Biochemist: The only positively charged residue in this site is an arginine on a helix, close to greasy loop residues and a threonine-lined strand. The target is an HTH merR-type domain-containing protein from Bacillota; the binder is a nanobody.
Target sequence: MESSSKDPVFSISVAARLVGTSIRVLRYYEEMGLITPYRTDGNTRLYSDHNIKKLKLVFLLQKEKEVNLSGIKIILGIIADQKMTDGKVKELLLKF
Starting nanobody sequence: EVQLVESGGGLVQAGGSLRLSCVASGITLSNNIVAWYRQPPGNERDWVATISDGGTAYADSVKGRFTVSRDNAKNTLYLQMNSLEPEDTATYYCWDPDNEIWGQGTLVTVSS

Here is the predicted structure of the unmutated complex.
């Protein structure tokens, strides 16, 4: 997909830095089913640009829009179902 | 400065094997993630493999044929390529995503 790479090339520490949050928050999001990072043969997490964009959206919804996790799951489901572009998602979030 | 230098590319017949090297300077490979990419002639770069301190990930097209390993004493990453196919023809790059540094690449040509 041209919107973002799915290549699993980032560590959890780099992903946390790029999202602007802590490693513990990223693990929590995975535990809650909001993201499924790639797992190496040694069961170590690897993240892609696609994962990071999704995590940034999750973090924004939780922290800035104060959406609970159930609401975030619904929003992510709608975005996926409607095949919404990053630009369209940003446009809609500015309204709210 | 962080530098990554690939070597070991060349011409090999289908079914053959080749081992690529990626020598790093300015970083310690055991503490970093490094990825192998390849760019077939006239095409975009494709992800091949990622190595971390907790294991390795491979693209489906190379699983079982390619193996990444490292020699920490030499600060060198290896890509062992077995059962090579003409579709594996590409320039191979190593990449450090944390520093956003690419190597210069090494050409692998697999003849039928």
């Amino acid at each position: 997909m041209e919107s973002s790479s799915k290549d699993p090339v980032f560590s959890i520490s780099v992903a946390a830095r790029l999202v602007g949050t802590s490693i513990r928050v990223l693990r929590y999001y995975e535990e809650m089913g909001l993201i499924t990072p790639y797992r190496t043969d040694g069961n170590t997490r690897l993240y892609s640009d696609h994962n990071i964009k999704k995590l940034k959206l999750v973090f924004l919804l939780q922290k800035e829009k104060e959406v609970n996790l159930s609401g975030i799951k619904i929003i992510l489901g709608i975005i996926a179902d409607q095949k919404m572009t990053d630009g369209k998602v940003k446009e809609l979030l500015l309204k709210f | 400065e962080v530098q990554l230098v690939e070597s070991g590319g060349g011409l090999v017949q289908a079914g053959g094997s080749l081992r690529l090297s990626c020598v790093a300077s300015g970083i310690t490979l055991s503490n970093n993630i490094v990825a192998w990419y390849r760019q077939p002639p006239g095409n975009e770069r494709d992800w091949v493999a990622t190595i971390s301190d907790g294991g390795t990930a491979y693209a489906d097209s190379v699983k079982g044929r390619f193996t990444v390993s490292r020699d920490n004493a030499k600060n060198t990453l290896y890509l062992q390529m077995n059962s090579l196919e003409p579709e594996d023809t590409a320039t191979y790059y190593c990449w450090d995503p944390d520093n956003e540094i690419w190597g210069q690449g090494t050409l692998v040509t697999v003849s039928s």
Numbering runs sequentially along each chain. How does the nanobody meet that arginine, the target's Arg17?

Structural biologist: Only lightly, through Asp98 in CDR3. Nearby, binder Trp95 and Pro97 lie against the target's Val9 and Phe10. CDR2 runs along the target's strands, and framework Tyr37 and Trp47 cover Asp7 and Pro8. Every structure and every binding outcome here is a model's computed estimate, not a laboratory measurement.

Biochemist: The first round combines p.Ile33Met in CDR1, p.Gly54Tyr in CDR2 and p.Pro97Leu in CDR3. What happens?

Structural biologist: Predicted binding is greatly reduced, so the start remains the running best. Ile33 rests on the target's Phe10 and Ser11, Pro97 touches Val9 and Phe10, and Gly54 bonds through its backbone to Thr40 and Thr44. The model finds no trustworthy placement for the variant, so its new contacts can't be read, and the old ones don't show which mutation is to blame.

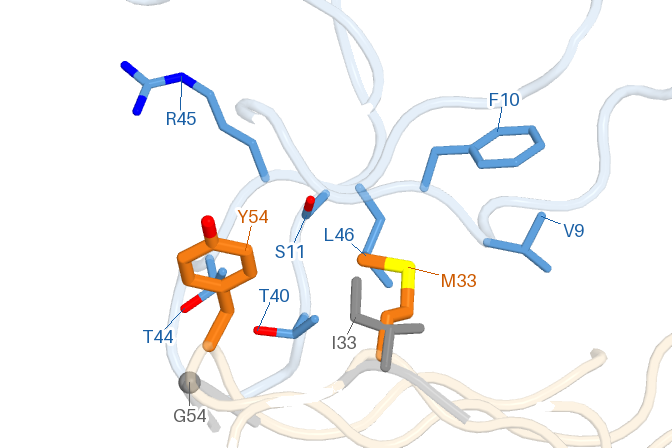
Close-up of p.Gly54Tyr and p.Ile33Met laid onto the earlier design's pose, with old side chains gray, new ones orange and target residues, including Phe10, Ser11, Thr40 and Thr44, blue. These views use one predicted model apiece and draw its polar contacts as dashes; some don't hold up in repeat predictions, and the text doesn't count them.

Biochemist: Next come p.Thr50Val and p.Ser52Gln in CDR2, with p.Trp95Ile in CDR3. Where does that leave the design?

Structural biologist: Computed binding goes down sharply, and the start stays in place. Thr50's side chain hydrogen-bonds to the backbone of the target's Pro8 and also touches Leu46. Valine has no hydroxyl to make that bond, which probably hurts. Ser52 only grazes Thr40 and Thr44, while Trp95 covers Val9. The variant again has no reliable pose, so the three effects can't be separated.

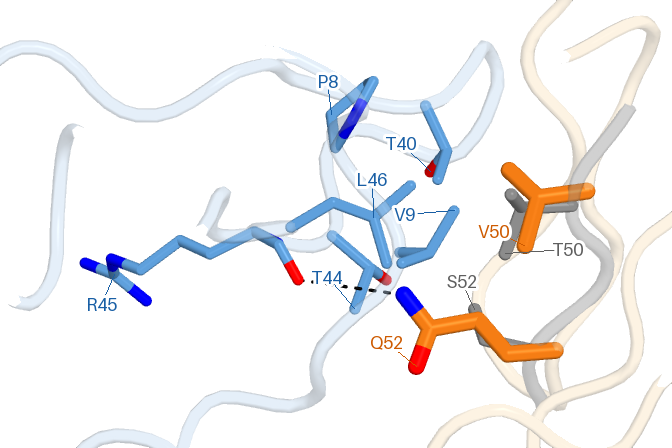
Close-up of p.Ser52Gln and p.Thr50Val near target residues Pro8, Thr40, Thr44 and Leu46.

Biochemist: This round pairs p.Thr28Ser and p.Ile33Thr in CDR1 with p.Asp98Glu in CDR3. How does it fare?

Structural biologist: Predicted binding is improved, and all three mutations carry forward. Residue 28 has no steady target contact before or after. Thr33 gives up isoleucine's packing and only brushes Val9, Ser11 and Leu46. Glu98 now rests on the target's Val14, and its backbone bonds to Arg17. Glutamate keeps aspartate's charge on a longer side chain, which may help it reach the helix, though the gain belongs to the trio.

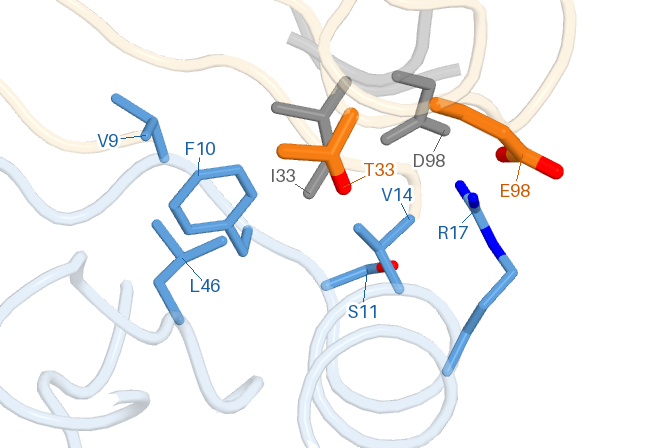
Close-up of p.Ile33Thr and p.Asp98Glu with target residues Val9, Phe10, Ser11, Val14 and Arg17.

Biochemist: On that new running best, the round tries p.Ala57Asp in CDR2 with p.Pro97Arg and p.Glu98Asp in CDR3. What do the predictions say?

Structural biologist: Computed binding falls steeply, so none is kept. Before the change, Ala57 sits against the target's Tyr38, Pro97 against Phe10, and Glu98 against Val14. The replacements have no dependable pose. One plausible problem is arginine's charge, poorly matched to greasy Phe10, but the other two mutations may contribute.

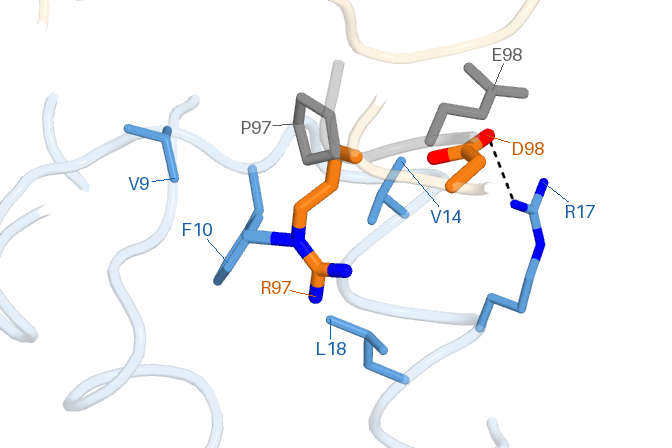
Close-up of p.Pro97Arg and p.Glu98Asp with target residues Val9, Phe10, Val14 and Arg17.

Biochemist: What about p.Gly54Tyr again, now with p.Ala57Met in CDR2 and p.Trp95Glu in CDR3?

Structural biologist: Predicted binding is much reduced, and the running best holds. Trp95 has been covering both Val9 and Phe10 on the target. Glutamate swaps that broad aromatic surface for a negative charge, a likely mismatch with greasy neighbors. Gly54's backbone bonds and Ala57's contact with Tyr38 are also at stake, but no settled pose shows their fate.

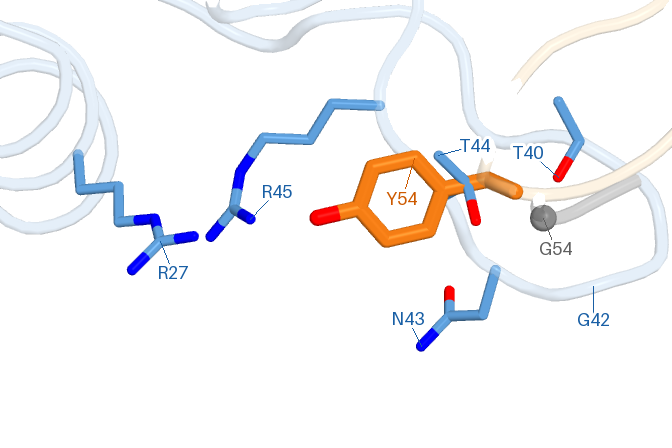
Close-up of p.Gly54Tyr laid onto the earlier design's pose, near target residues Thr40, Gly42 and Thr44.

Biochemist: Now p.Thr33Ile and p.Glu98Asp restore two starting residues, alongside p.Gly55Val in CDR2. Does the design tolerate them?

Structural biologist: No, computed binding drops by a large margin, and the running best is unchanged. Since the starting design carries Ile33 and Asp98, suspicion leans toward Val55. Gly55 lies lightly along the target's Thr40, Asp41, Gly42 and Thr44, and valine's extra bulk may not fit there. Without a credible pose, that remains a guess.

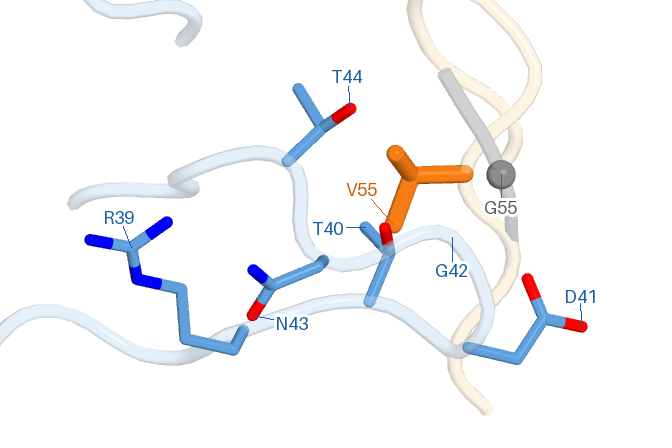
Close-up of p.Gly55Val laid onto the earlier design's pose, near target residues Thr40, Asp41, Gly42 and Thr44.

Biochemist: The next trio is all in CDR2: p.Thr50Val, p.Ser52Leu and p.Ala57Val. What is the result?

Structural biologist: Predicted binding is again greatly reduced, and nothing carries forward. As before, valine at 50 cannot supply the side-chain hydrogen bond to Pro8's backbone, a probable part of the loss. Ser52 makes only light contact with Thr40, Thr44 and Leu46, and Ala57 rests on Tyr38. The model can't place the variant well enough to show what replaces these contacts.

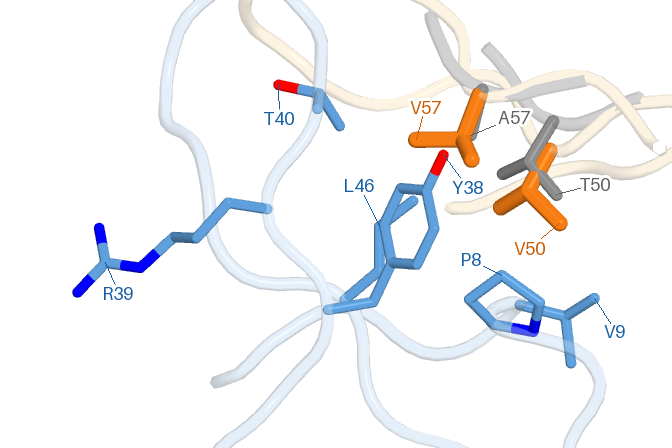
Close-up of p.Thr50Val and p.Ala57Val laid onto the earlier design's pose, near target residues Pro8, Tyr38 and Leu46.

Biochemist: And p.Thr33Ile with p.Ala35Trp in CDR1, plus p.Glu98Gln in CDR3?

Structural biologist: Computed binding goes far down, so the running best stands. Ala35 just brushes the target's Val9. Tryptophan is vastly larger, and there may be no room for it. Glutamine also removes Glu98's charge near Arg17. With no firm pose for the combination, neither effect is isolated.

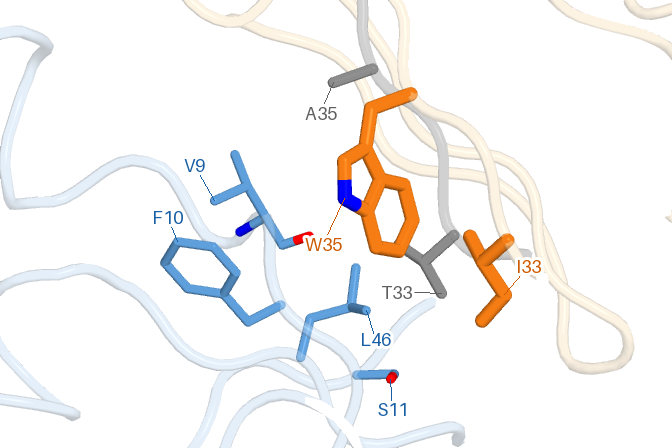
Close-up of p.Thr33Ile and p.Ala35Trp near target residues Val9, Phe10, Ser11 and Leu46.

Biochemist: This round has p.Thr56Gly and p.Tyr58Gln in CDR2, and p.Pro97Ile in CDR3. How does it compare?

Structural biologist: Predicted binding is heavily reduced, though here the contacts are readable. Gly56 keeps its backbone bonds to the target's Asp41 but loses the side-chain one. Gln58 grazes Tyr38 just as tyrosine does, and Ile97 adds Val9 to its contact with Phe10. Elsewhere, Trp95 loses Phe10 and Glu98 loses Val14. Reduced greasy contact may explain part of the drop. The running best remains.

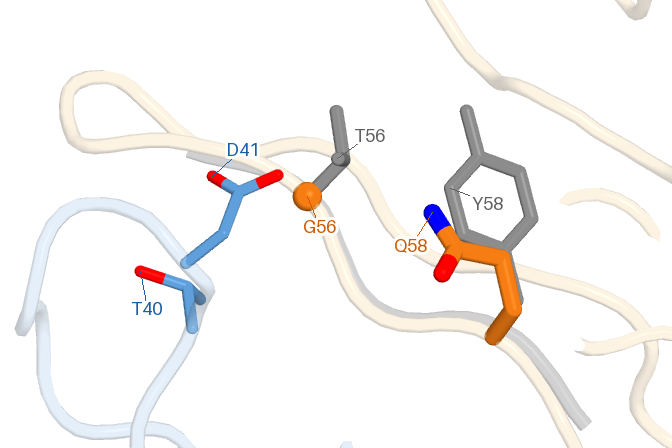
Close-up of p.Thr56Gly and p.Tyr58Gln with target residues Thr40 and Asp41.

Biochemist: Consider p.Ser52Asp and p.Tyr58Phe in CDR2 with p.Glu98Val in CDR3. Which way does this go?

Structural biologist: Neither way: predicted binding is essentially unchanged, and the mutations are not adopted. Asp52 gains a hydrogen bond to the target's Thr44 and rests on Leu46, while Phe58's backbone bonds to Tyr38. Against that, Gly54 loses its backbone bonds to Thr40 and Thr44. Val98 still covers Val14 but no longer bonds to Arg17. Gains and losses seem to cancel.

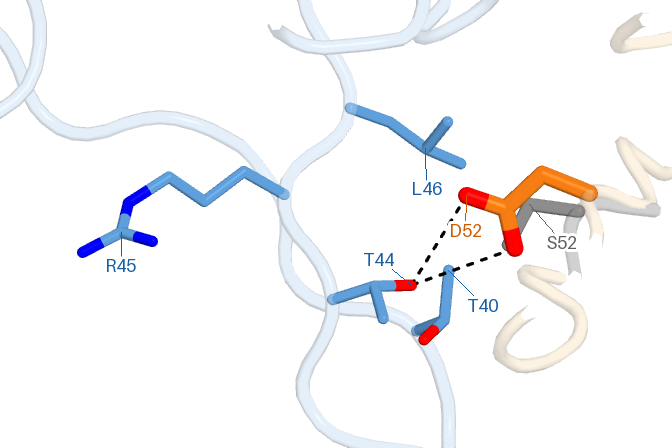
Close-up of p.Ser52Asp with target residues Thr40, Thr44 and Leu46.

Biochemist: Then p.Ser52Val and p.Gly54Thr in CDR2 meet p.Pro97Lys in CDR3. What follows?

Structural biologist: Computed binding declines severely, leaving the running best alone. Pro97 sits on the target's Phe10, where lysine's charge is probably unwelcome. Ser52 and Gly54 both lie by Thr40 and Thr44, with Gly54 bonding through its backbone. The variant's pose is too uncertain to divide the blame.

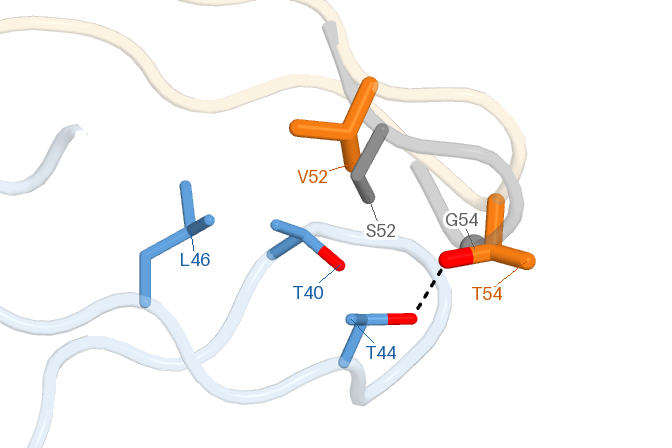
Close-up of p.Gly54Thr and p.Ser52Val with target residues Thr40, Thr44 and Leu46.

Biochemist: Staying in CDR2, the next set is p.Ser52Ala, p.Gly54Arg and p.Tyr58Ser. What changes?

Structural biologist: Predicted binding is improved, and all three join the running best. Ala52 now rests on the target's Thr44. Arg54 keeps glycine's backbone bonds to Thr40 and Thr44, and Ser58 loses tyrosine's faint touch on Tyr38. Thr56 gives up its side-chain bond to Asp41, yet Glu98 gains a salt bridge with Arg17. That pairing of opposite charges may help, but no single mutation earns the credit.

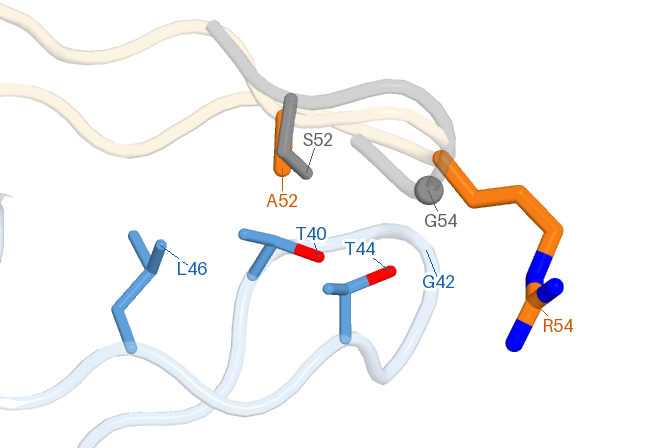
Close-up of p.Gly54Arg and p.Ser52Ala with target residues Thr40, Gly42, Thr44 and Leu46.

Biochemist: From there, p.Thr50Pro, p.Asp53Thr and p.Arg54Lys all alter CDR2. Does the interface hold?

Structural biologist: Computed binding goes down by a wide margin, and the running best stays. Pro50 still touches Leu46 but loses the hydrogen bond to Pro8's backbone. Thr53 loses aspartate's bond to the target's Thr44, while Lys54 keeps Arg54's backbone bonds. Thr33 gains contacts with Val9, Phe10 and Ser11. The lost polar bonds at 50 and 53 plausibly outweigh them.

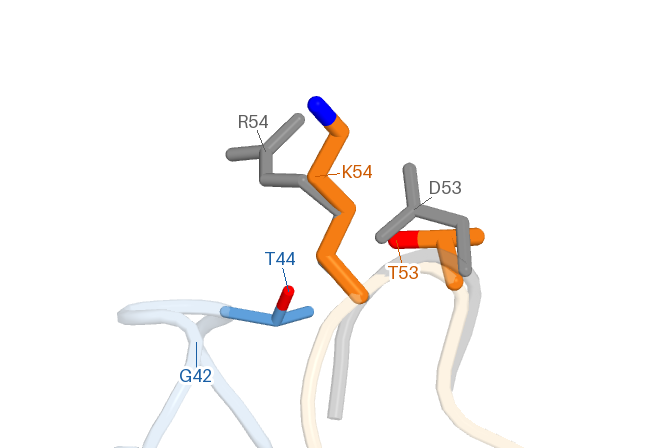
Close-up of p.Arg54Lys and p.Asp53Thr with target residues Gly42 and Thr44.

Biochemist: What do p.Thr33Ser and p.Ala35Gly in CDR1 do alongside p.Thr50Gly in CDR2?

Structural biologist: Predicted binding is greatly reduced, so all three are dropped. Ser33 actually gains side-chain hydrogen bonds to the backbones of the target's Val9 and Ser11. Gly35 loses a faint touch on Val9, and Gly50 loses every steady contact. With no side chain, glycine cannot replace Thr50's bond to Pro8 or its packing on Leu46, a likely contributor.

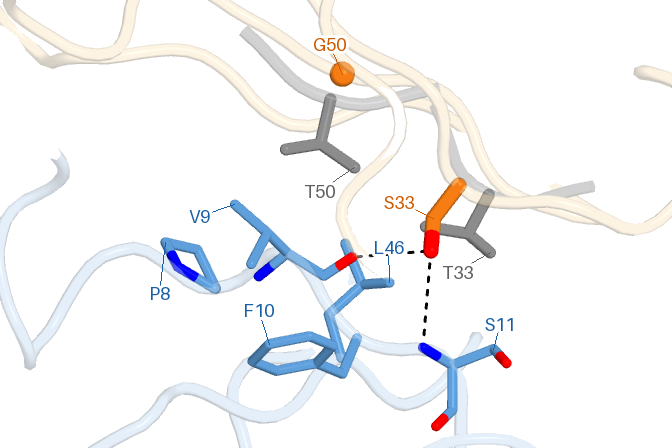
Close-up of p.Thr33Ser and p.Thr50Gly with target residues Pro8, Val9, Ser11 and Leu46.

Biochemist: Next, p.Ala52His and p.Arg54Ser in CDR2 are joined by p.Glu98Tyr in CDR3. Is that an advance?

Structural biologist: No, predicted binding is reduced, though less drastically than in the previous round. His52 touches both Thr44 and Leu46, but Ser54 loses the backbone bonds to Thr40 and Thr44. Tyr98 covers the target's Val14 and Arg17, yet it lacks the negative charge for the salt bridge, which may cost more than the added contact returns. The running best is kept.

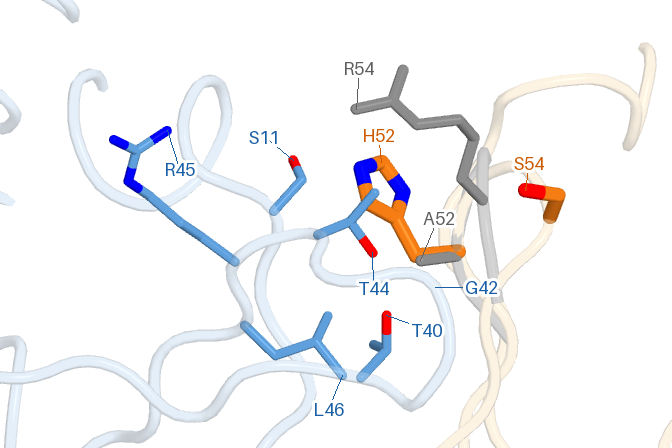
Close-up of p.Ala52His and p.Arg54Ser with target residues Thr40, Gly42, Thr44 and Leu46.

Biochemist: And p.Thr33Leu with p.Ala35Trp in CDR1, plus p.Arg54His in CDR2?

Structural biologist: Computed binding plunges, and the mutations are rejected. Thr33 rests on the target's Ser11, Ala35 grazes Val9, and Arg54's backbone bonds to Thr40 and Thr44. Tryptophan's size at 35 is again a reasonable suspect, but no believable pose emerges to confirm it.

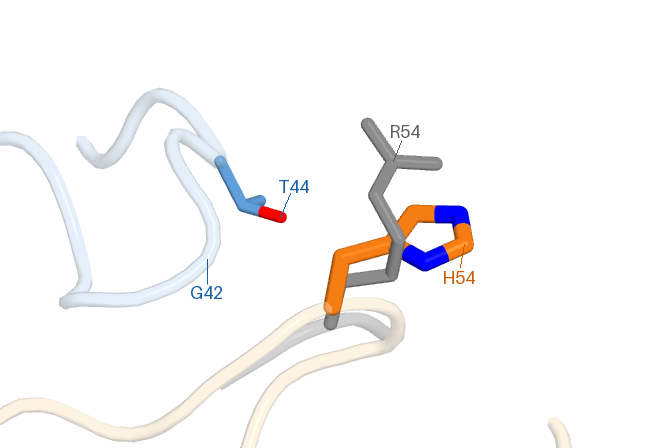
Close-up of p.Arg54His with target residues Gly42 and Thr44.

Biochemist: So which design stands at the end?

Structural biologist: The one carrying p.Thr28Ser, p.Ile33Thr, p.Ser52Ala, p.Gly54Arg, p.Tyr58Ser and p.Asp98Glu. Its predicted binding is far better than the start's, and its modelled interface is confident.
Final nanobody sequence: EVQLVESGGGLVQAGGSLRLSCVASGISLSNNTVAWYRQPPGNERDWVATIADRGTASADSVKGRFTVSRDNAKNTLYLQMNSLEPEDTATYYCWDPENEIWGQGTLVTVSS

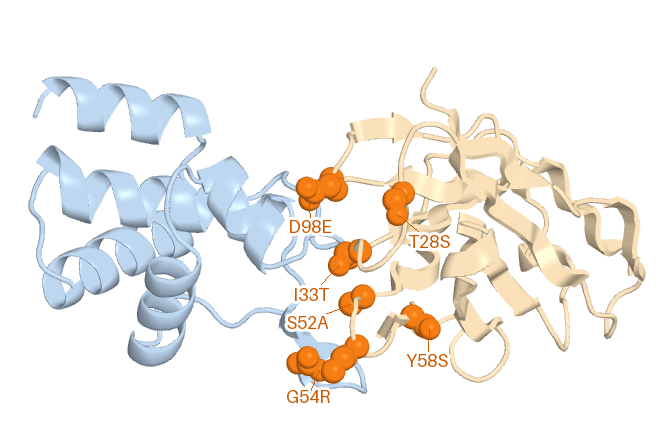
The whole final complex, with the target pale blue, the binder pale orange and the side chains that differ from the start shown as orange spheres.

Biochemist: What does this target want from a binder?

Structural biologist: The predictions favor an acid at 98, preferably glutamate, facing Arg17 and Val14; valine there merely holds level in one mixed round. They favor Trp95 and Pro97 against Val9 and Phe10, since every round replacing either fails, including those bringing charge. Thr50 looks valuable for its hydroxyl: valine, proline and glycine all accompany large losses. Along the strand, alanine at 52 and arginine at 54 sit in the best design, with Asp53 bonding to Thr44; larger greasy residues at 52 do badly in company. Small residues seem safest at 35, 55 and 57, though even glycine at 35 appears in a failed round. Thr56's side-chain bond to Asp41 looks dispensable, as it is absent from the best design. Tyr37 and Trp47 cover Asp7 and Pro8 but are never varied, so their worth is untested. Because mutations always arrive in threes, these are leanings, not proofs.